# Designing a minibinder for a PemK/MazF family toxin

The target is an archaeal PemK/MazF family toxin from a type II toxin-antitoxin system.

Target sequence: MKKMKDGIIYDQRDIVLIPFPYSDLTGSKQRPALVISNKELNITEDRICCLITSKISKEGIEIKKNSLETGNLPFRSFIKPHRLFTISNKIIKRKLCKINQSFHNKIITNINEYIK

Starting minibinder: ELDVDPAYYLLQQDSNFVRRMLKKFIKYFKRLIRKAKKSGSPNAKELIKHYKGQIEYIRDYLAQ

In silico complex, binder last:
Amino acid sequence: MKKMKDGIIYDQRDIVLIPFPYSDLTGSKQRPALVISNKELNITEDRICCLITSKISKEGIEIKKNSLETGNLPFRSFIKPHRLFTISNKIIKRKLCKINQSFHNKIITNINEYIK
Amino acid sequence: ELDVDPAYYLLQQDSNFVRRMLKKFIKYFKRLIRKAKKSGSPNAKELIKHYKGQIEYIRDYLAQ
Repeated sequence: MKKMKDGIIYDQRDIVLIPFPYSDLTGSKQRPALVISNKELNITEDRICCLITSKISKEGIEIKKNSLETGNLPFRSFIKPHRLFTISNKIIKRKLCKINQSFHNKIITNINEYIK
Repeated sequence: ELDVDPAYYLLQQDSNFVRRMLKKFIKYFKRLIRKAKKSGSPNAKELIKHYKGQIEYIRDYLAQ
């Protein structure tokens, strides 16, 4: 029997807060990430994610206003398509916003360029 | 440069706290712009553009 955390399910295209091992000047151990895994995996507890940063870099893909389906972010933010990891849906703290499908497709294309 | 990525957790706080913190970040980025202008660093122009972008995103968020 599958168990679901309090009924909150995080899905593909959600930008979420996740626990992260180190704090910084705010004292927080939480970082933003994009859920990229699809429904075939997301029926499990696992979520494959990309890290998000507010630091400019050559590899980063900017999240613009027109990249979002719902919600907003207060910082100029970049998805790092090479920083992939798997976490449990249970440890995700909350959803911040959701990217639209067109932008998601772009992110997937960029990820594939590093692994194909 | 300070890593502000963990500051995203502050969006869990009440709206008055979030707004106060975001206004402090605007002041912080303004200080970074002034520092970059004085530095003579070869990447100063790129940094200034980036920090101005950060201020723009924050202001757009606060206007909602």

Every structure and binding outcome here comes from a prediction model, and none has been measured.

## The first and third helices

Round one, L11V, loosens the binder's predicted hold compared with the baseline, the best design so far. In the binder's first helix, L11 rests against target P74 and L96, and its backbone hydrogen bonds to target R94. Valine only grazes target N72 and R94, probably because it is too short to span that hydrophobic patch.

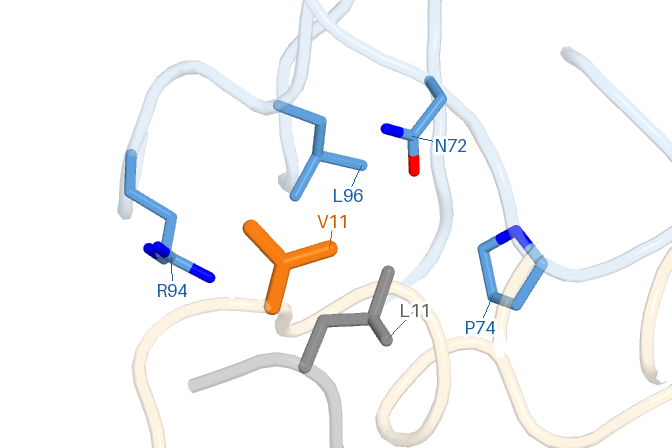
L11V beside target P74, R94 and L96, with the old side chain in gray, the new one in orange and target residues in blue. Only one of the repeated predictions is pictured each time, with dashes for its possible hydrogen bonds; the text follows the consensus of the predictions, so the two can differ.

Scoring Y57T, in the third helix, suggests essentially unchanged binding. Threonine keeps the tyrosine's contacts with target F75 and R76 but gives up hydrogen bonds to target E62 and the I63 backbone. Those bonds may be worth little, or new contacts from binder Y8 and E46 may compensate. Y57 stays.

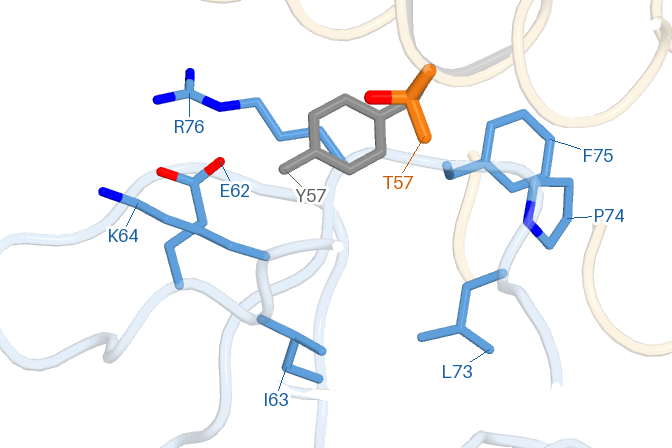
Y57T near target E62, I63, F75 and R76.

Our calculations indicate that D3Y disfavors complex formation. D3, in the binder's opening loop, lies against target K55, which tyrosine hardly reaches. A negative charge plausibly suits this neighborhood of lysine and arginine better than a neutral ring.

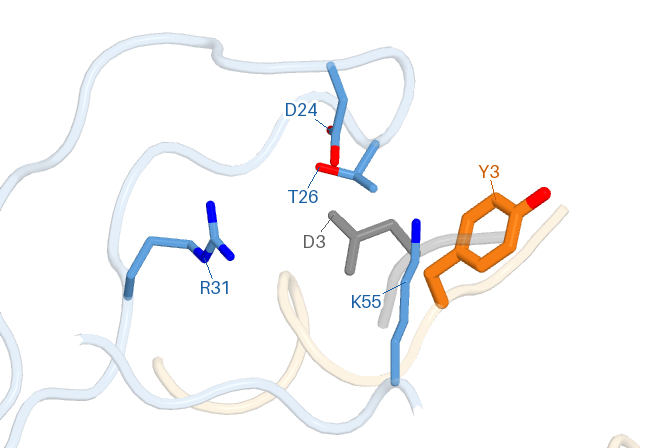
D3Y near target R31 and K55.

L11Y yields a binder predicted to grip far less firmly than the baseline. The ring reaches target L17, P32 and L96, but it leaves P74 and the binder settles differently. Binder D5 loses its salt bridge to target R31 and its packing against T53, so fitting the larger residue seems to cost contacts elsewhere.

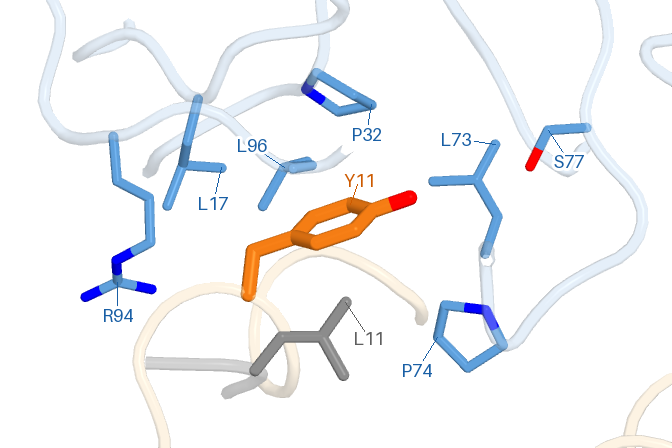
L11Y among target L17, P32, P74 and L96.

D5E, early in the first helix, leaves the modelled hold about as it was. Glutamate preserves the hydrogen bonds to target T53 and S54, although the salt bridge to R31 disappears. Either acid can apparently serve these polar partners, and the baseline keeps D5.

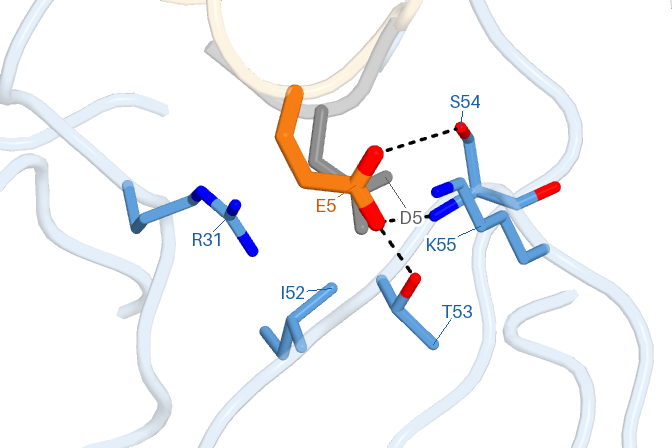
D5E beside target R31, T53 and S54.

## Along the target loop from N72 to R76

Scoring Y57H suggests poorer binding. Histidine trades the bonds to target E62 and I63 for one to the L73 backbone, and adds contact with P74. Meanwhile, binder I58 loses its backbone hydrogen bond to target P74. Since threonine shed the tyrosine's bonds without penalty, this disturbance next door is the likelier cause.

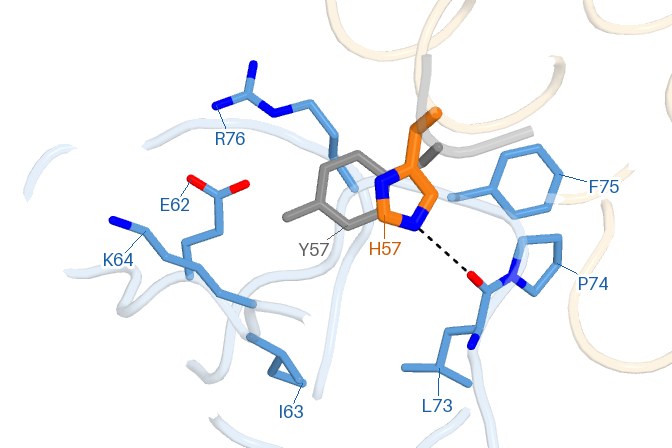
Y57H near target L73, P74, F75 and R76.

I58Y is calculated to disfavor the complex strongly, and the model cannot place the binder reliably. Besides its backbone bond to target P74, I58 sits against F75. A tyrosine may be too bulky for such a close approach, though there are no trustworthy new contacts to check.

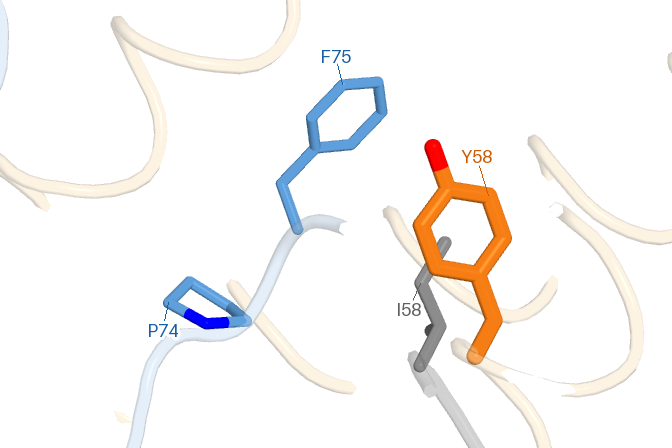
I58Y beside target P74 and F75.

Y61A gives a binder with a far weaker predicted grip, again without a dependable binding position. Near the end of the third helix, Y61 covers target N72, L73 and P74. Alanine's methyl group presumably cannot replace that broad surface.

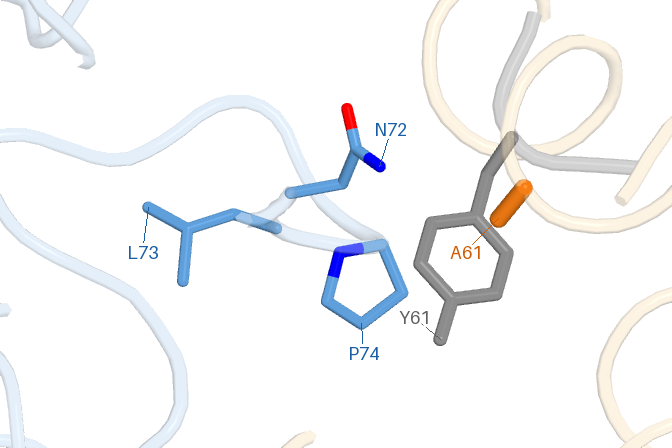
Y61A beside target N72, L73 and P74.

Y57W tightens the predicted hold and becomes the new baseline. Tryptophan gives up the tyrosine's hydrogen bonds, keeps target F75 and R76, and spreads across I63, K64, K65, L68 and L73. Its double ring likely helps by covering both hydrophobic residues and the carbon-rich stems of the lysines. Contacts at the binder's N-terminus also rearrange.

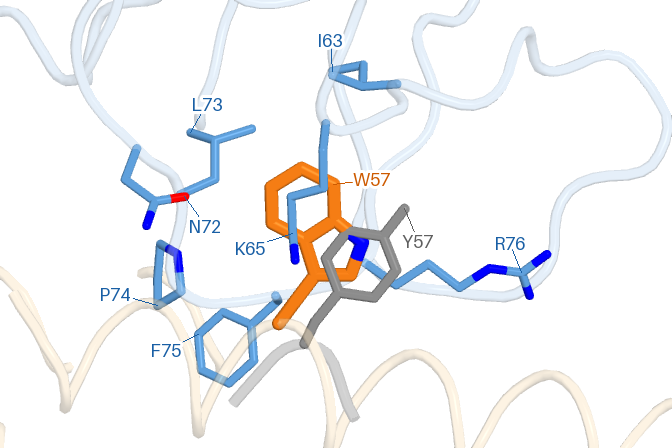
Y57W among target I63, K65, L73, F75 and R76.

## Around target F75

Scoring A7Y suggests better binding, and this mutation is carried forward too. In the first helix, alanine touches only target F75. Tyrosine adds P32, S54 and P74, and hydrogen bonds to S77. Filling this space with a ring and a polar tip appears to outweigh the bonds lost at binder D3 and V4.

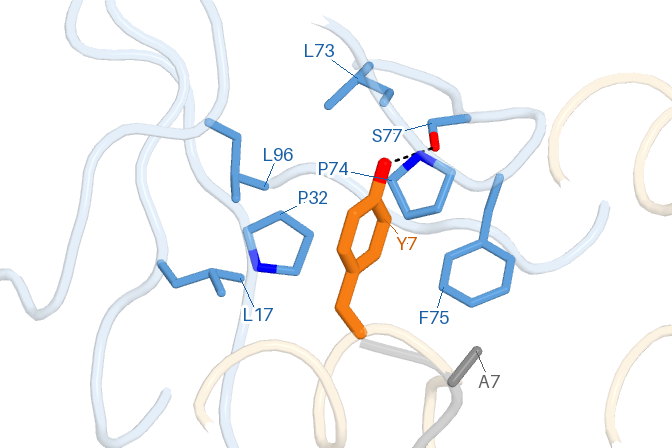
A7Y among target P32, P74, F75 and S77.

The calculations find L62I roughly neutral for complex formation. Neither side chain at this third-helix position makes lasting contact with the target, which fits the outcome. L62 remains.

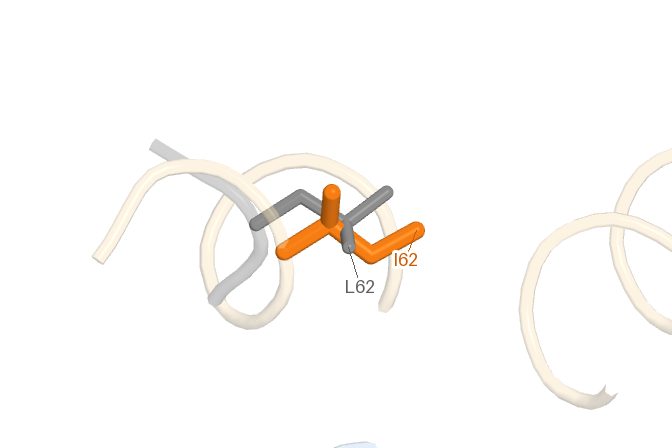
L62I, with no target residue close enough to be drawn.

W57D produces a binder expected to grip far less firmly. Aspartate forms a salt bridge and a backbone hydrogen bond with target R76, but abandons K64, K65, L73 and F75, and the binder moves. Pairing charges seems a poor substitute for covering that surface.

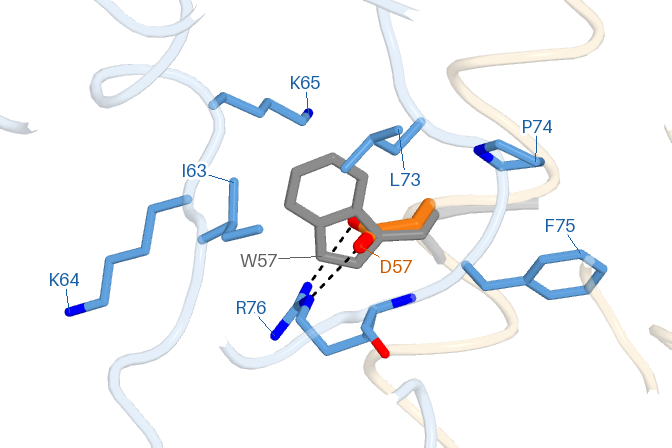
W57D near target K65, L73, F75 and R76.

W57Q also loosens the modelled hold. Glutamine hydrogen bonds to the target L73 backbone and touches P74, F75 and R76, but misses K64 and K65. Binder D60 loses its salt bridge to K65 as well, hinting that tryptophan supports that pairing.

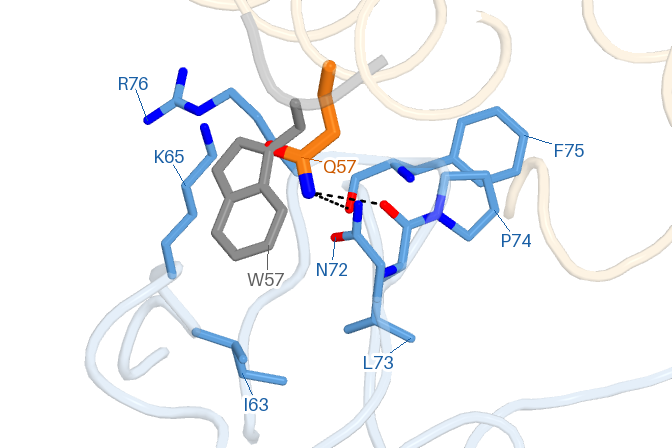
W57Q near target K65, L73, F75 and R76.

## The binder's polar groups

Scoring Y8F suggests little change in binding, so Y8 stays. In this baseline, the first-helix tyrosine lies against target K29 and Q30, and phenylalanine retains only K29. The hydroxyl has no hydrogen bond to the target here, which may be why it is dispensable.

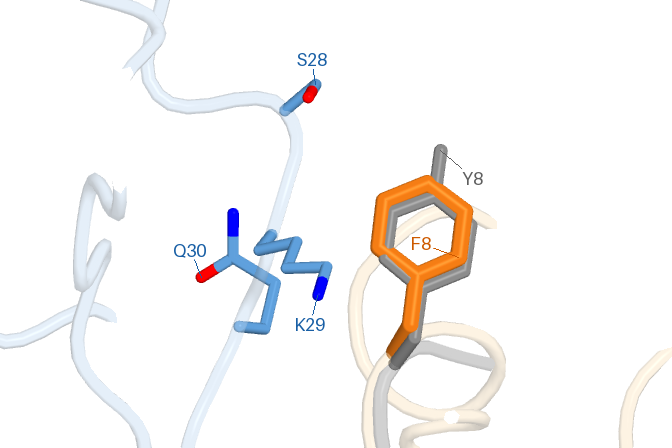
Y8F beside target K29 and Q30.

Our calculations show Q54L disfavoring the complex. From the third helix, binder Q54 hydrogen bonds to the backbones of target S54 and R76. Leucine still contacts target F75 and R76 but makes neither bond, probably leaving those backbone groups without a partner.

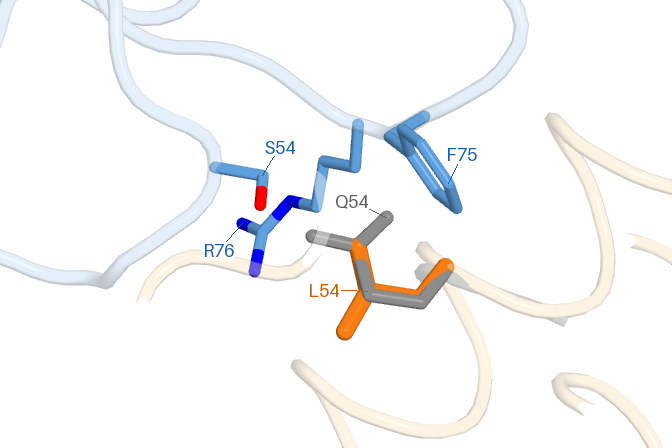
Q54L among target S54, F75 and R76.

## Both ends of the interface

W57L yields a much weaker predicted grip. Leucine touches target P74, F75 and R76 but loses K64, K65 and L73, so being hydrophobic is apparently not enough without the reach. Binder D5 also loses its hydrogen bonds to target T53 and S54, a distant effect that the local contacts do not explain.

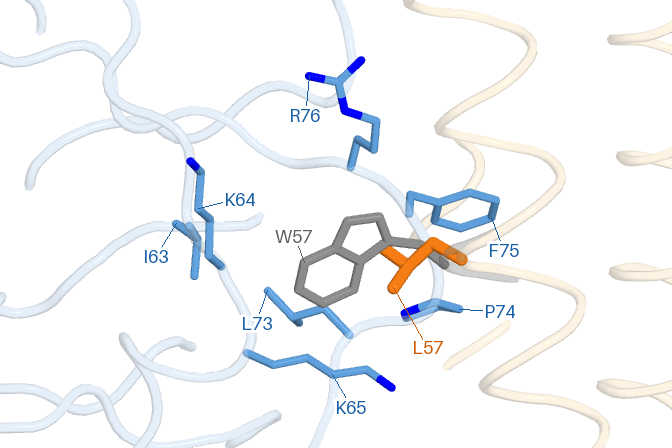
W57L near target K65, L73, F75 and R76.

P6G makes the computed hold tighter and joins the baseline. Proline, near the start of the first helix, leans on target F75, whereas glycine merely brushes K29. The binder repositions: V4 meets target F75, D5 forms a salt bridge with R31, and Y8 reaches L17, while Y7 leaves P32, S54 and P74. The benefit probably comes from letting the helix resettle once the rigid proline is gone.

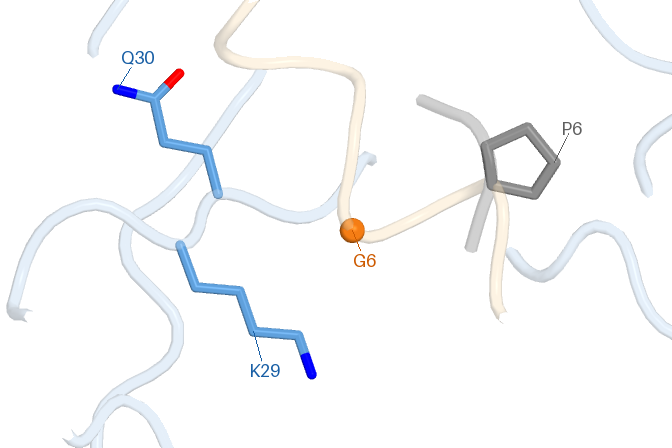
P6G near target K29 and Q30, with the old binder laid onto the new pose.

Scoring L11F suggests poorer binding. Both side chains contact target P74, so the ring gains no new partner. Binder Y8 trades target L17 and P74 for S54 and L73, and binder D5 no longer nestles against S54. As with tyrosine here, extra bulk seems to unsettle the neighbors.

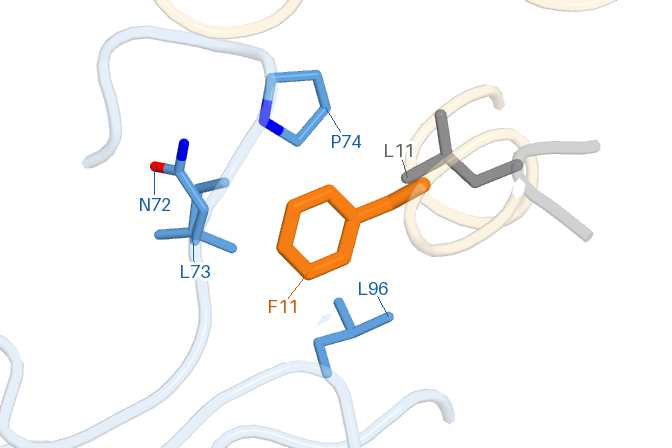
L11F near target P74 and L96, with the old binder laid onto the new pose.

The reversion W57Y is calculated to disfavor the complex. Tyrosine recovers its hydrogen bonds to target E62 and I63 but loses K64, K65, L68 and L73. Even with new hydrogen bonds from binder Y8, the broader tryptophan remains preferred.

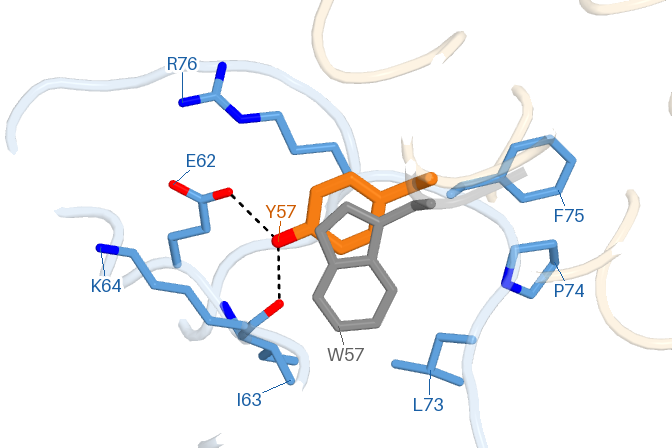
W57Y near target E62, I63, L73, F75 and R76.

## The whole interface

The best design carries P6G, A7Y and Y57W. It is predicted to bind far better than the starting design, with a confidently modelled interface.

Final minibinder: ELDVDGYYYLLQQDSNFVRRMLKKFIKYFKRLIRKAKKSGSPNAKELIKHYKGQIEWIRDYLAQ

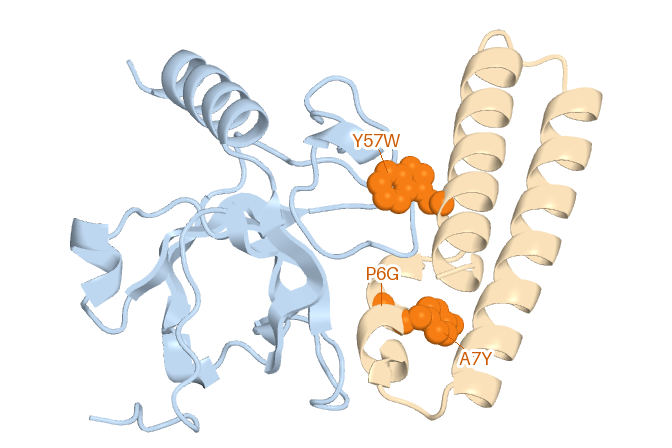
The final complex, with the target in pale blue, the binder in pale orange and side chains that differ from the start as orange spheres.

The predictions favor a binder that wraps the target's loop from N72 to R76, with binder V4, Y8, L22, F25, Q54, W57 and I58 gathered around target F75. On the third helix, they favor tryptophan at 57, reaching toward target K65 and L68, with isoleucine at 58 and tyrosine's broad ring at 61. Polar side chains belong where they have partners: binder Q54 at the target backbone, and an acid at position 5 by target T53 and S54. In the final model, binder D3 and D5 pair with target R31, and binder D60 with target K65.

On the first helix, the predictions favor a medium-sized leucine at 11 and glycine over proline at 6. Tyrosine improves on alanine at 7, but it makes no steady target contact in the final model, where binder Y8 covers target P32, P74 and F75, so its role there is uncertain.

The changes to avoid, according to the model, are anything smaller than tryptophan at 57, tyrosine at 58 or 3, alanine at 61, leucine at 54, and either valine or an aromatic ring at 11.